# A nanobody against an AraC/XylS-type helix-turn-helix domain

The target is an AraC/XylS-type helix-turn-helix protein from an unclassified *Paenibacillus*, and the sequence may represent just one of its domains. The site spans several helices and their connecting loops, mixing hydrophobic and charged side chains. The binder is a 123-residue nanobody.

Target sequence: MDWLARMNRAMDYIEMNLTEEIEVDKVAQKACCSSHQFLRMFSYITNVTLTEYIRRRRLTLAAIDLQNNKAKVIDIAFKYGYESPVIFVRAFQLMHGVTPAKVRQEVIELKAYPRLSFHN

Starting nanobody: QVQLVESGGGLVQAGGSLRLSCAASGRTFYIGEMAWFRQAPGKEREFVAAVEWSGSTYYADSVKGRFTISRDNAKNTVFLQMNSLKPEDTAVYYCAAEDEFSLSLFNGEFDYWGQGTQVTVSS

Backbone model:
């Protein structure tokens, strides 16, 4: 399996588990490298840390969920791994510039962070 | 495994400026987001500002336009430039840092905290 295929396996694992606990060791195993090697390589290639990428992805998907369904804000917070709705609302507002409640009530254009994939 | 040490606190008159620094030492290769929090007597600890390794910054509404967060990734040091200080800014200021290696941090919590530095703004 070539290097690009290994990296994309790791990205598939991350994306499939955005609503679950993600372990760095398991992400790195999908790329057939150590956690240290994966974290260094990811930051070098993408110019963001793995934790920043996952944070961006989770909050993007949370915004989509808020616009597309009637689930409670507390349930969306727990879906994306936040231990409390207070922490989630703060993180959401810091990234998106608006509250989850406002996103639910209005058609608002938000900055979306798409998934990453690696190509030749 | 990471120690955070704040400096730069002190007494200043309202309208004045202070610059806080926080240096991380130890196993710092995996430091992700860094942040400042503050706690006034009898109040809960509150978020002030954060900066990602990538340089993206975030501010509480109460400090926007007055405070500037920055970081030096080579030195694993975060700074908080505090201008136009008000008596309401009086608090102990805490530095916090995310450990990228620990996946529990993906829920918005910080793994490492400093001991704090006192900022006092007099009228």
């Amino acid at each position: 399996m070539d290097w690009l295929a290994r990296m994309n396996r790791a990205m598939d694992y991350i994306e499939m588990n955005l609503t679950e606990e993600i372990e760095v060791d398991k992400v790195a195993q999908k790329a057939c490298c150590s956690s240290h090697q994966f974290l260094r390589m990811f930051s070098y290639i993408t110019n963001v840390t793995l934790t920043e990428y996952i944070r961006r992805r989770r909050l993007t998907l949370a915004a989509i969920d808020l616009q597309n369904n009637k689930a409670k804000v507390i349930d969306i917070a727990f879906k994306y791994g936040y231990e409390s709705p207070v922490i989630f609302v703060r993180a959401f507002q810091l990234m998106h510039g608006v509250t989850p409640a406002k996103v639910r009530q209005e058609v608002i254009e938000l900055k979306a962070y798409p998934r990453l994939s690696f190509h030749n | 495994q990471v120690q955070l040490v704040e400096s730069g606190g002190g007494l200043v008159q309202a309208g004045g400026s202070l610059r806080l620094s926080c240096a991380a030492s130890g196993r710092t290769f995996y430091i992700g987001e860094m942040a400042w929090f503050r706690q006034a007597p009898g109040k809960e600890r509150e978020f002030v500002a954060a900066v990602e390794w990538s340089g993206s910054t975030y501010y509480a509404d109460s400090v926007k336009g007055r405070f500037t967060i920055s970081r030096d990734n080579a030195k694993n040091t975060v700074f908080l430039q505090m201008n136009s200080l008000k008596p309401e800014d009086t608090a102990v200021y805490y530095c916090a840092a995310e450990d990228e290696f620990s996946l529990s941090l993906f829920n918005g919590e910080f793994d490492y905290w400093g001991q704090g530095t006192q900022v006092t703004v007099s009228s």

Numbering runs sequentially along each chain and follows no antibody scheme. Every structure and effect here is a prediction, with no binding measurements behind it. Each step makes one or more replacements in the parent sequence, meaning the best nanobody so far, and is compared with it.

## The rim of the interface

Step 1 is Y58S in CDR2, where the tyrosine rests against target L94. Relative to the parent sequence, it greatly weakens the predicted association and is dropped. No reliable binding pose emerges. Serine is probably too small and polar to cover the leucine as a ring does.

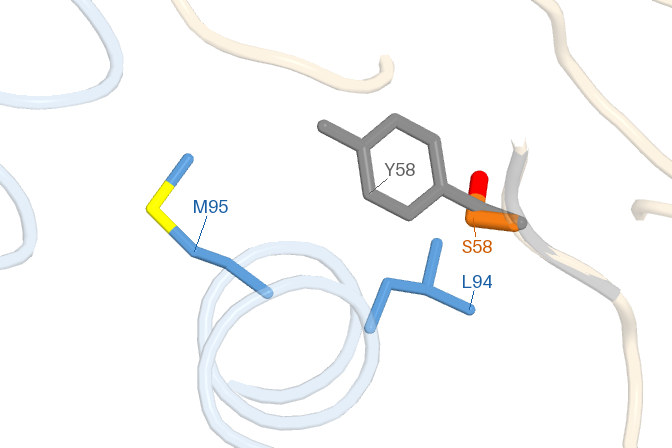
Y58S overlaid on the parent's pose near target L94 and M95, with the old side chain gray, the new one orange and target residues blue. Only one of the repeated predictions is pictured each time, with dashes for its possible hydrogen bonds; some don't hold up in repeat predictions, and the text doesn't count them.

Step 2 is L103M in CDR3, where the leucine lies against target I22, E23 and V24. Against the parent sequence, it likely loses on binding by a wide margin and is set aside. The pose again becomes uncertain. Methionine is also hydrophobic, so leucine's compact, branched shape may be what suits this patch.

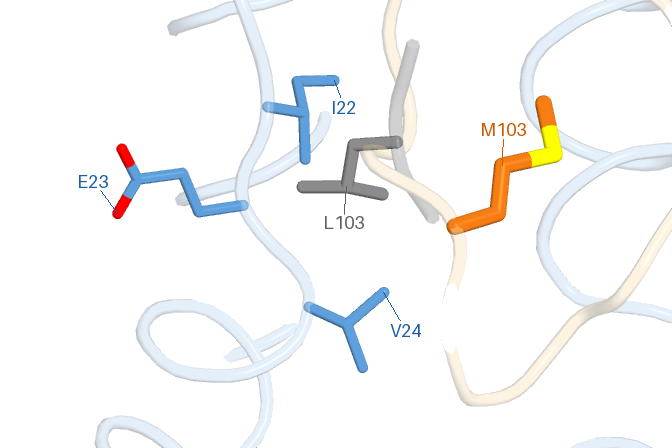
L103M overlaid on the parent's pose near target I22, E23 and V24.

Step 3 is F29P/S56G/F101Y. Binder F29 contacts target H36 and R40, S56 grazes target E52 and R56, and F101 meets target S35. Swapping in all three is expected to leave about as good a binder, so the parent stays. Neither P29 nor G56 holds a contact, while Y101 touches target V24, S35 and L39 and hydrogen-bonds to D25. Gains and losses may cancel, or these positions may matter little.

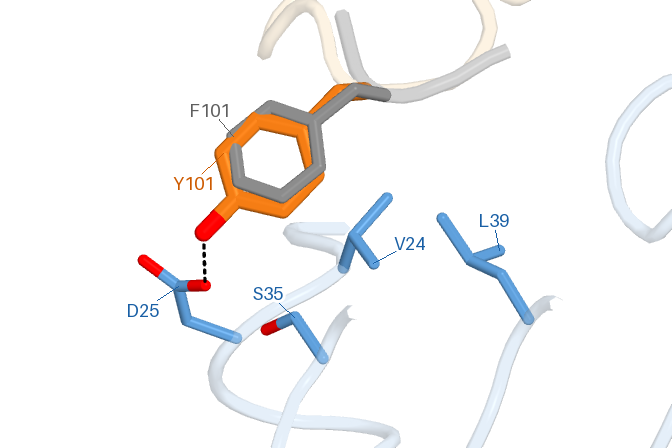
F101Y with target V24, D25, S35 and L39.

## CDR3 along the target's helices

Step 4 is F106A, removing a CDR3 ring that has no consistent contact with the target. The modelled association strengthens, and this variant becomes the parent sequence. A106 lightly touches target T51, I54, R55, R58 and Y82, and binder N107 gains a hydrogen bond to the backbone of target G81. Shedding the bulk probably lets the loop settle closer.

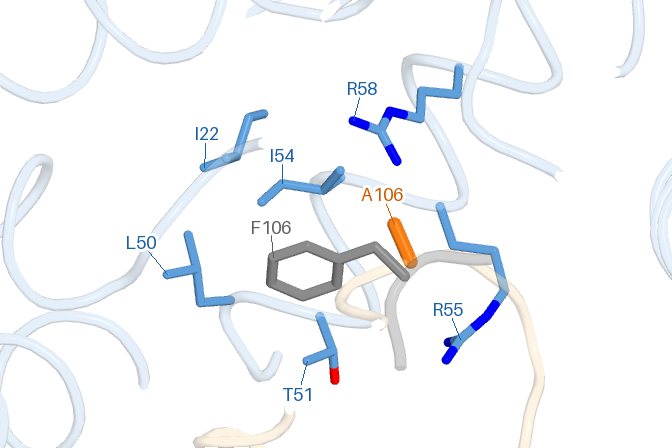
F106A with target I22, L50, T51, I54, R55 and R58.

Step 5 is F101S, at a ring that now contacts target S35 and L39. It likely ties with the parent on binding and is not kept. The serine only brushes target V24, while binder F29 picks up contacts with target H36 and R40. The ring at 101 appears dispensable.

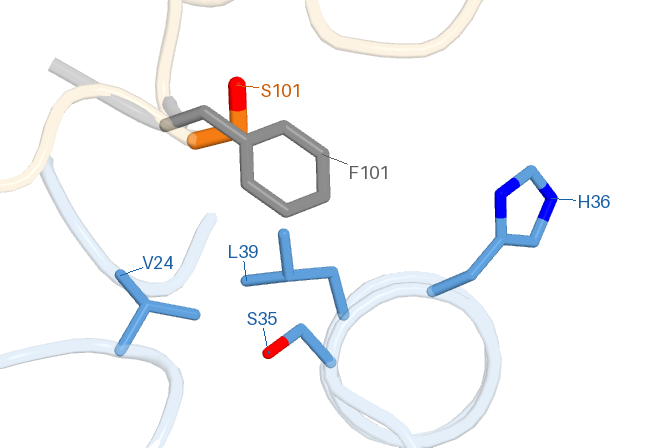
F101S with target V24, S35, H36 and L39.

## CDR1 and CDR2 near target H36 and R56

Step 6 is Y30F in CDR1. The tyrosine hydrogen-bonds to target H36 and presses against both H36 and L39. Swapping in phenylalanine is predicted to leave a much weaker binder, so Y30 stays. The variant finds no dependable pose. Since only the hydroxyl is removed, its bond to the histidine plausibly helps position this loop.

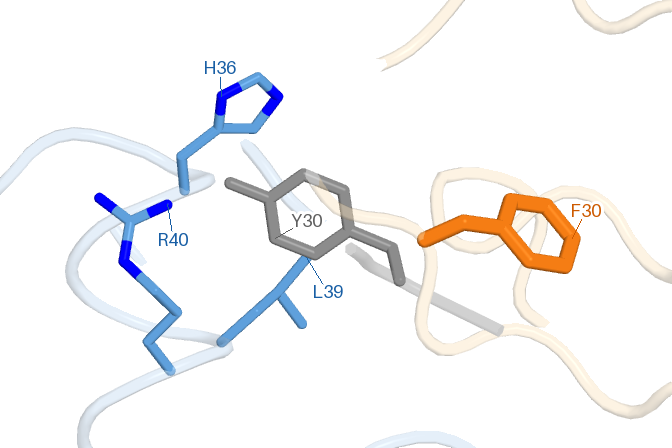
Y30F with target H36, L39 and R40.

Step 7 is Y30F/E33D/S56T. Besides the tyrosine at target H36 and L39, it alters binder E33, which forms a salt bridge with target R55, and S56, now hydrogen-bonded to target R56. The computed association weakens sharply, and the set is discarded. The pose is again unresolved. Y30F alone does as much, so we learn little about the other two replacements.

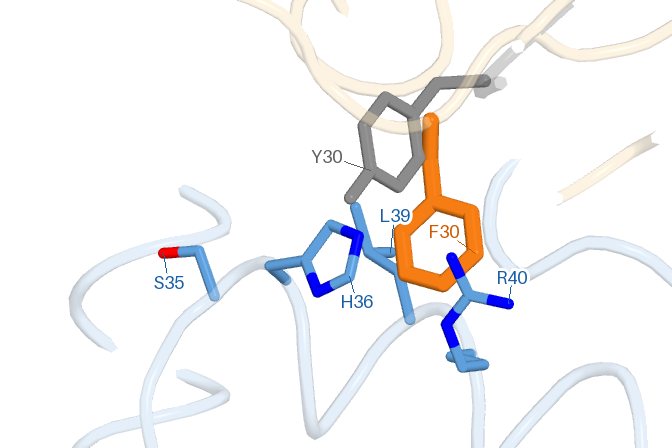
Y30F, from the combined variant, with target S35, H36, L39 and R40.

Step 8 is S56W, at the CDR2 serine that hydrogen-bonds to target R56. It likely loses heavily on binding and is not carried forward. Tryptophan lies against target R56 and Y113, but binder E98 loses its packing on target T51, and N107 its bond to target G81. The large ring may prop the nanobody out of position, so a new local contact costs distant ones.

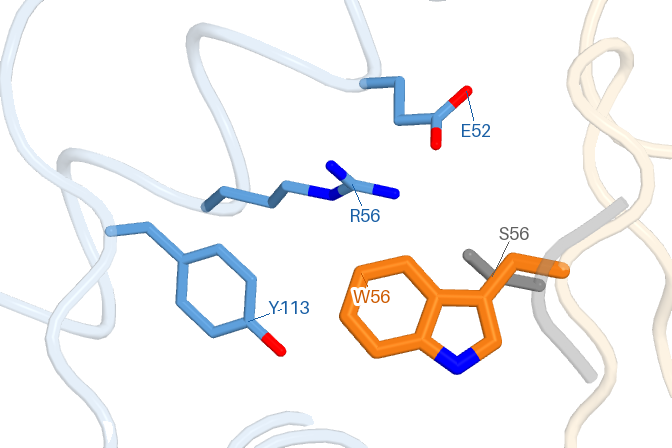
S56W with target E52, R56 and Y113.

## CDR3 near target E23 and Y82

Step 9 is L103R, where the leucine currently contacts target E23. Arginine is expected to leave a weaker binder, and the parent stands. R103 only skims target E21, I22 and E23, with no salt bridge to either glutamate, although binder L105 gains contact with target I54. As with methionine, a long, flexible chain seems to fit less well than leucine.

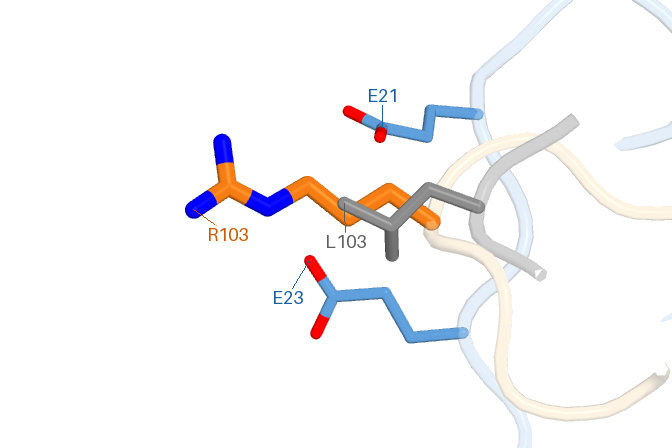
L103R with target E21 and E23.

Step 10 is Y30M/L105F/N107I. Binder Y30 engages target H36 and L39, L105 has no lasting contact, and N107 bonds to the backbone of target G81 while touching Y82. The predicted association is far weaker, and the set is dropped. No trustworthy pose is found. Losing the Y30 hydroxyl could suffice, but isoleucine also lacks asparagine's hydrogen-bonding amide, and the effects cannot be separated.

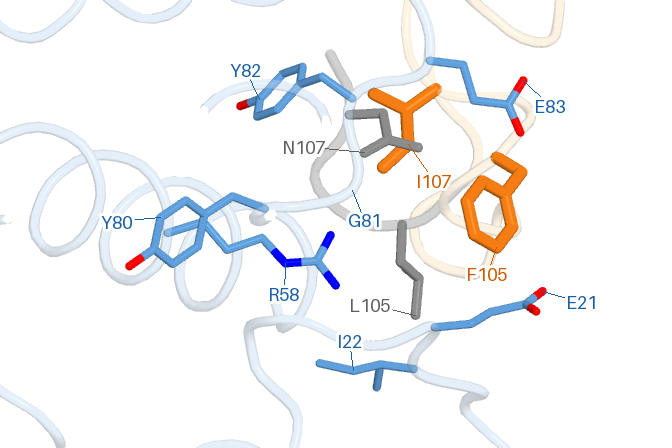
N107I and L105F overlaid on the parent's pose near target E21, I22, R58 and Y80 through E83.

Step 11 is F101L/L105G/N107R. Binder F101 contacts target S35 and L39, L105 is unengaged, and N107 meets target G81 and Y82. Together they likely win on binding, and all three enter the parent sequence. L101 grazes target V24, S35 and L39, the G105 backbone hydrogen-bonds to target R55, and R107 lies along target G81 and Y82.

Nearby, binder E100 gives up target L39 and L50 for hydrogen bonds to T49 and T51, while binder E98 loses its bond to T51. Glycine's flexibility may allow this rearrangement, but no single replacement can take the credit.

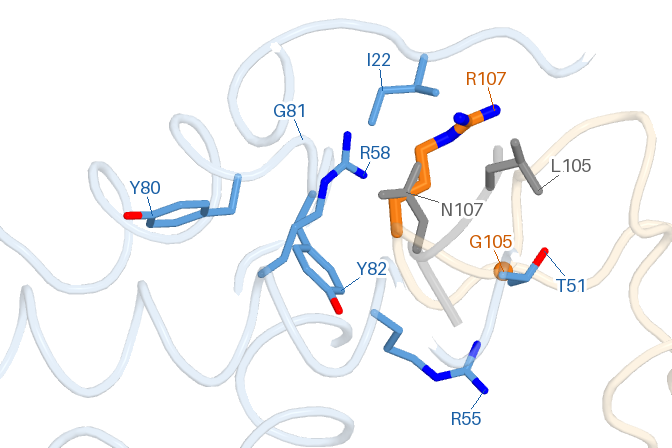
N107R and L105G with target I22, T51, R55, R58, Y80, G81 and Y82.

## The central helix and its flanks

Step 12 is W53D in CDR2, where the tryptophan covers target S43, N47, V48 and T49. Aspartate is predicted to leave a far weaker binder, so W53 stays. D53 keeps no stable contact, the salt bridge from binder E33 to target R55 disappears, and binder S54 loses target V48 and E52. The broad ring probably anchors its neighbours in a way a small, charged group cannot.

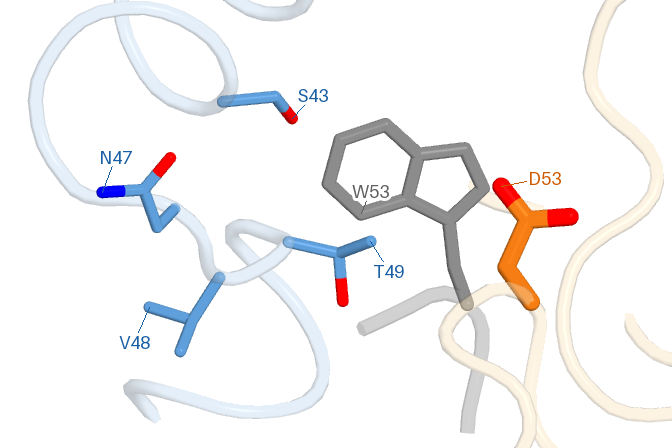
W53D with target S43, N47, V48 and T49.

Step 13 is E52L in CDR2. Both chains happen to have an E52: the binder's touches the target's, despite their like charges, and forms a salt bridge with target R55. The modelled association weakens greatly, and the replacement is rejected. Leucine still touches target E52 but cannot pair with R55. Binder S54 also loses target V48, and E100 its bond to the backbone of target T51. The salt bridge seems worth more than the repulsion costs.

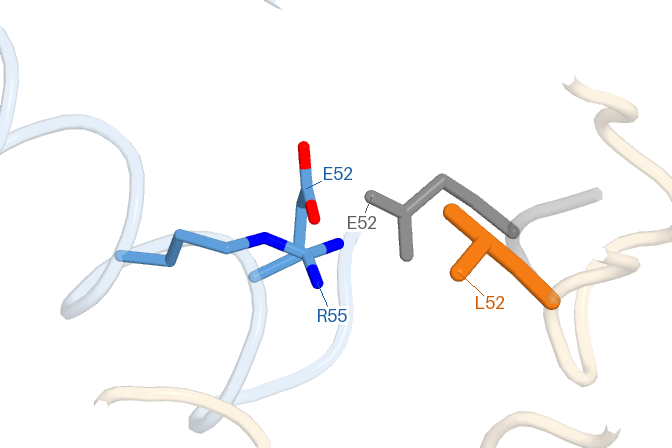
Binder E52L with target E52 and R55.

Step 14 is R107M, at the CDR3 arginine lying along target G81 and Y82. It likely loses on binding, and R107 is retained. Methionine touches the same residues, so local packing does not explain the difference. Binder E100 loses its hydrogen bonds to target T51 while E98 regains one, hinting that arginine's charge or polar tip helps set the loop's position.

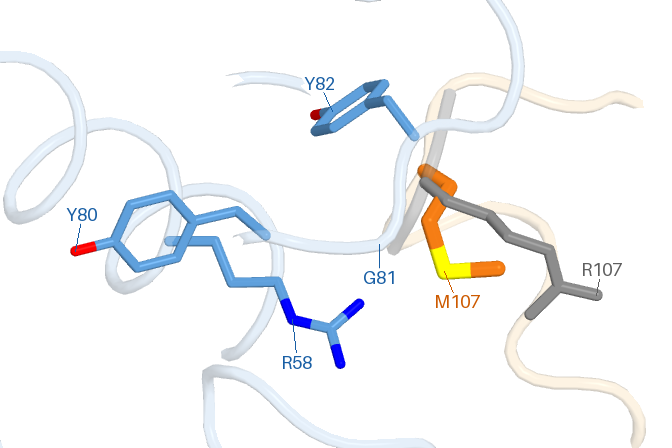
R107M with target R58, Y80, G81 and Y82.

Step 15 is E52T/S54L/F110D. Binder E52 pairs with target R55, S54 touches target V48 and hydrogen-bonds to target E52, and F110 in CDR3 has no regular contact. The combination is expected to leave a much weaker binder and is discarded. T52 only grazes target E52, L54 meets target N47 and V48, and D110 stays unengaged. Binder W53 loses target S43, N47 and V48, and binder E33 now sits near the like-charged target E52. Losing the salt bridge may contribute, though any of the three could share the blame.

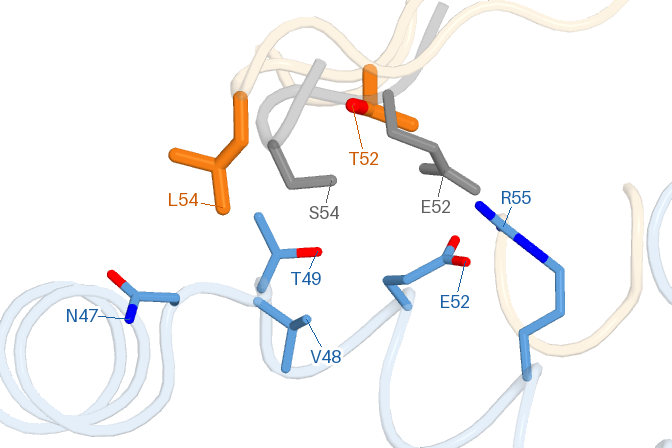
Binder S54L and E52T with target N47, V48, T49, E52 and R55.

Step 16 is E52R, reversing the charge of the binder residue that sits beside target E52 and pairs with R55. The computed association is much weaker, so glutamate stays. Arginine does form a salt bridge with target E52, but it faces the positive R55, and binder W53 again loses target S43, N47 and V48. Every replacement tried here removes the acid, suggesting that R55 is the partner to satisfy.

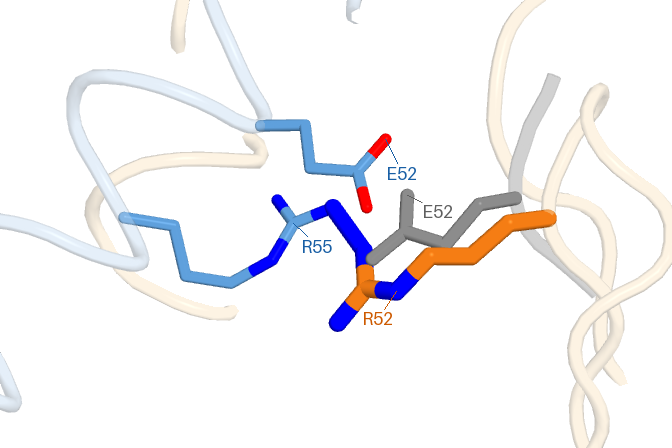
Binder E52R with target E52 and R55.

Step 17 is E33D alone, shortening the CDR1 acid that pairs with target R55. It likely wins on binding and joins the parent sequence. D33 keeps the salt bridge, though it lies near target E52. Binder E52 gains a bridge to target R56, and the backbones of W53 and S54 hydrogen-bond to target E52. In exchange, binder E98 loses its bridge to target R55, and E100 its bonds to target T49 and the T51 backbone.

The shorter side chain may draw CDR2 closer. Its presence in step 7 shows how a useful replacement can be masked by its companions.

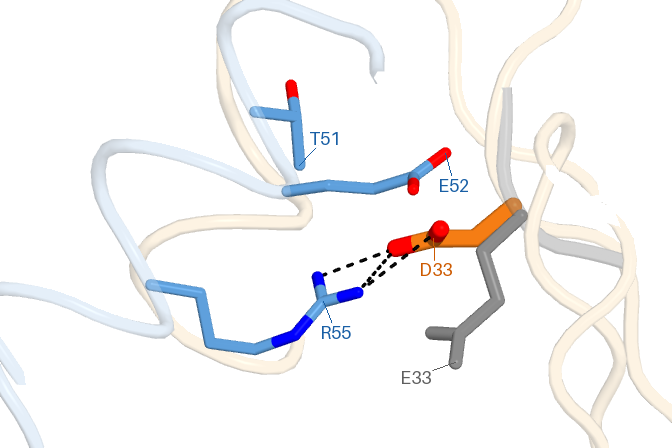
E33D with target T51, E52 and R55.

Step 18 is Y58F, at the CDR2 ring resting on target L94. Phenylalanine is predicted to leave about as good a binder, and the parent is kept. F58 makes the same contact. Set beside Y58S, this suggests that the ring matters here and the hydroxyl does not.

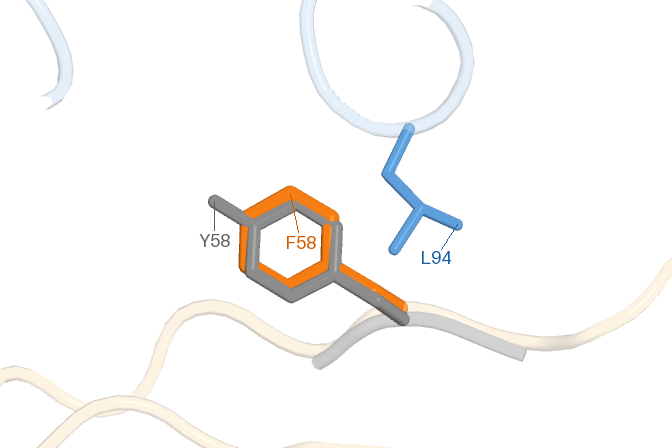
Y58F with target L94.

## The whole interface

The best design comes from step 17 and carries E33D/F101L/L105G/F106A/N107R. It is predicted to bind far better than the starting nanobody, with a confidently modelled interface.

Final nanobody: QVQLVESGGGLVQAGGSLRLSCAASGRTFYIGDMAWFRQAPGKEREFVAAVEWSGSTYYADSVKGRFTISRDNAKNTVFLQMNSLKPEDTAVYYCAAEDELSLSGARGEFDYWGQGTQVTVSS

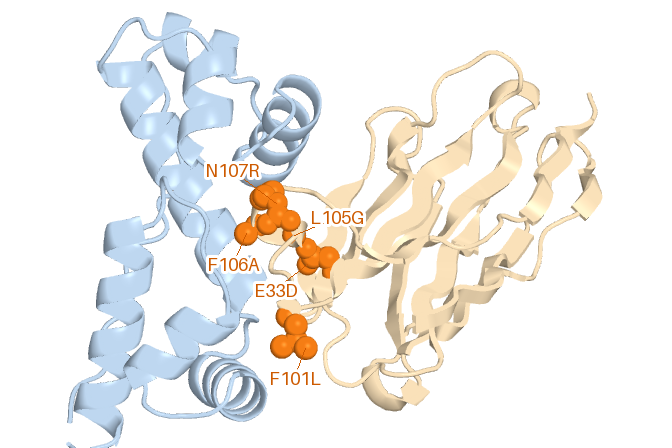
The final complex, with the target pale blue, the binder pale orange and side chains that differ from the start shown as orange spheres.

At the centre, the predictions favor acids facing target R55: aspartate at binder position 33 and glutamate at 52, which also reaches target R56. Around them they favor W53 across target S43 and N47 through T49, an aromatic ring at 58 on target L94, and leucine at 103 against target I22 through V24. Tyrosine is preferred at 30, beside target H36 and L39, although its hydrogen bond is absent from the final model.

In CDR3, the predictions favor small residues at 105 and 106, whose backbones bond to target R55 and R58, though G105 is never tested alone. Arginine is preferred to methionine at 107, beside target G81, while position 101 is tolerant. They argue against bulk at 56 or 106, long flexible chains at 103, removing the acid at 52 or the hydroxyl at 30, and trading the rings at 53 or 58 for small polar side chains.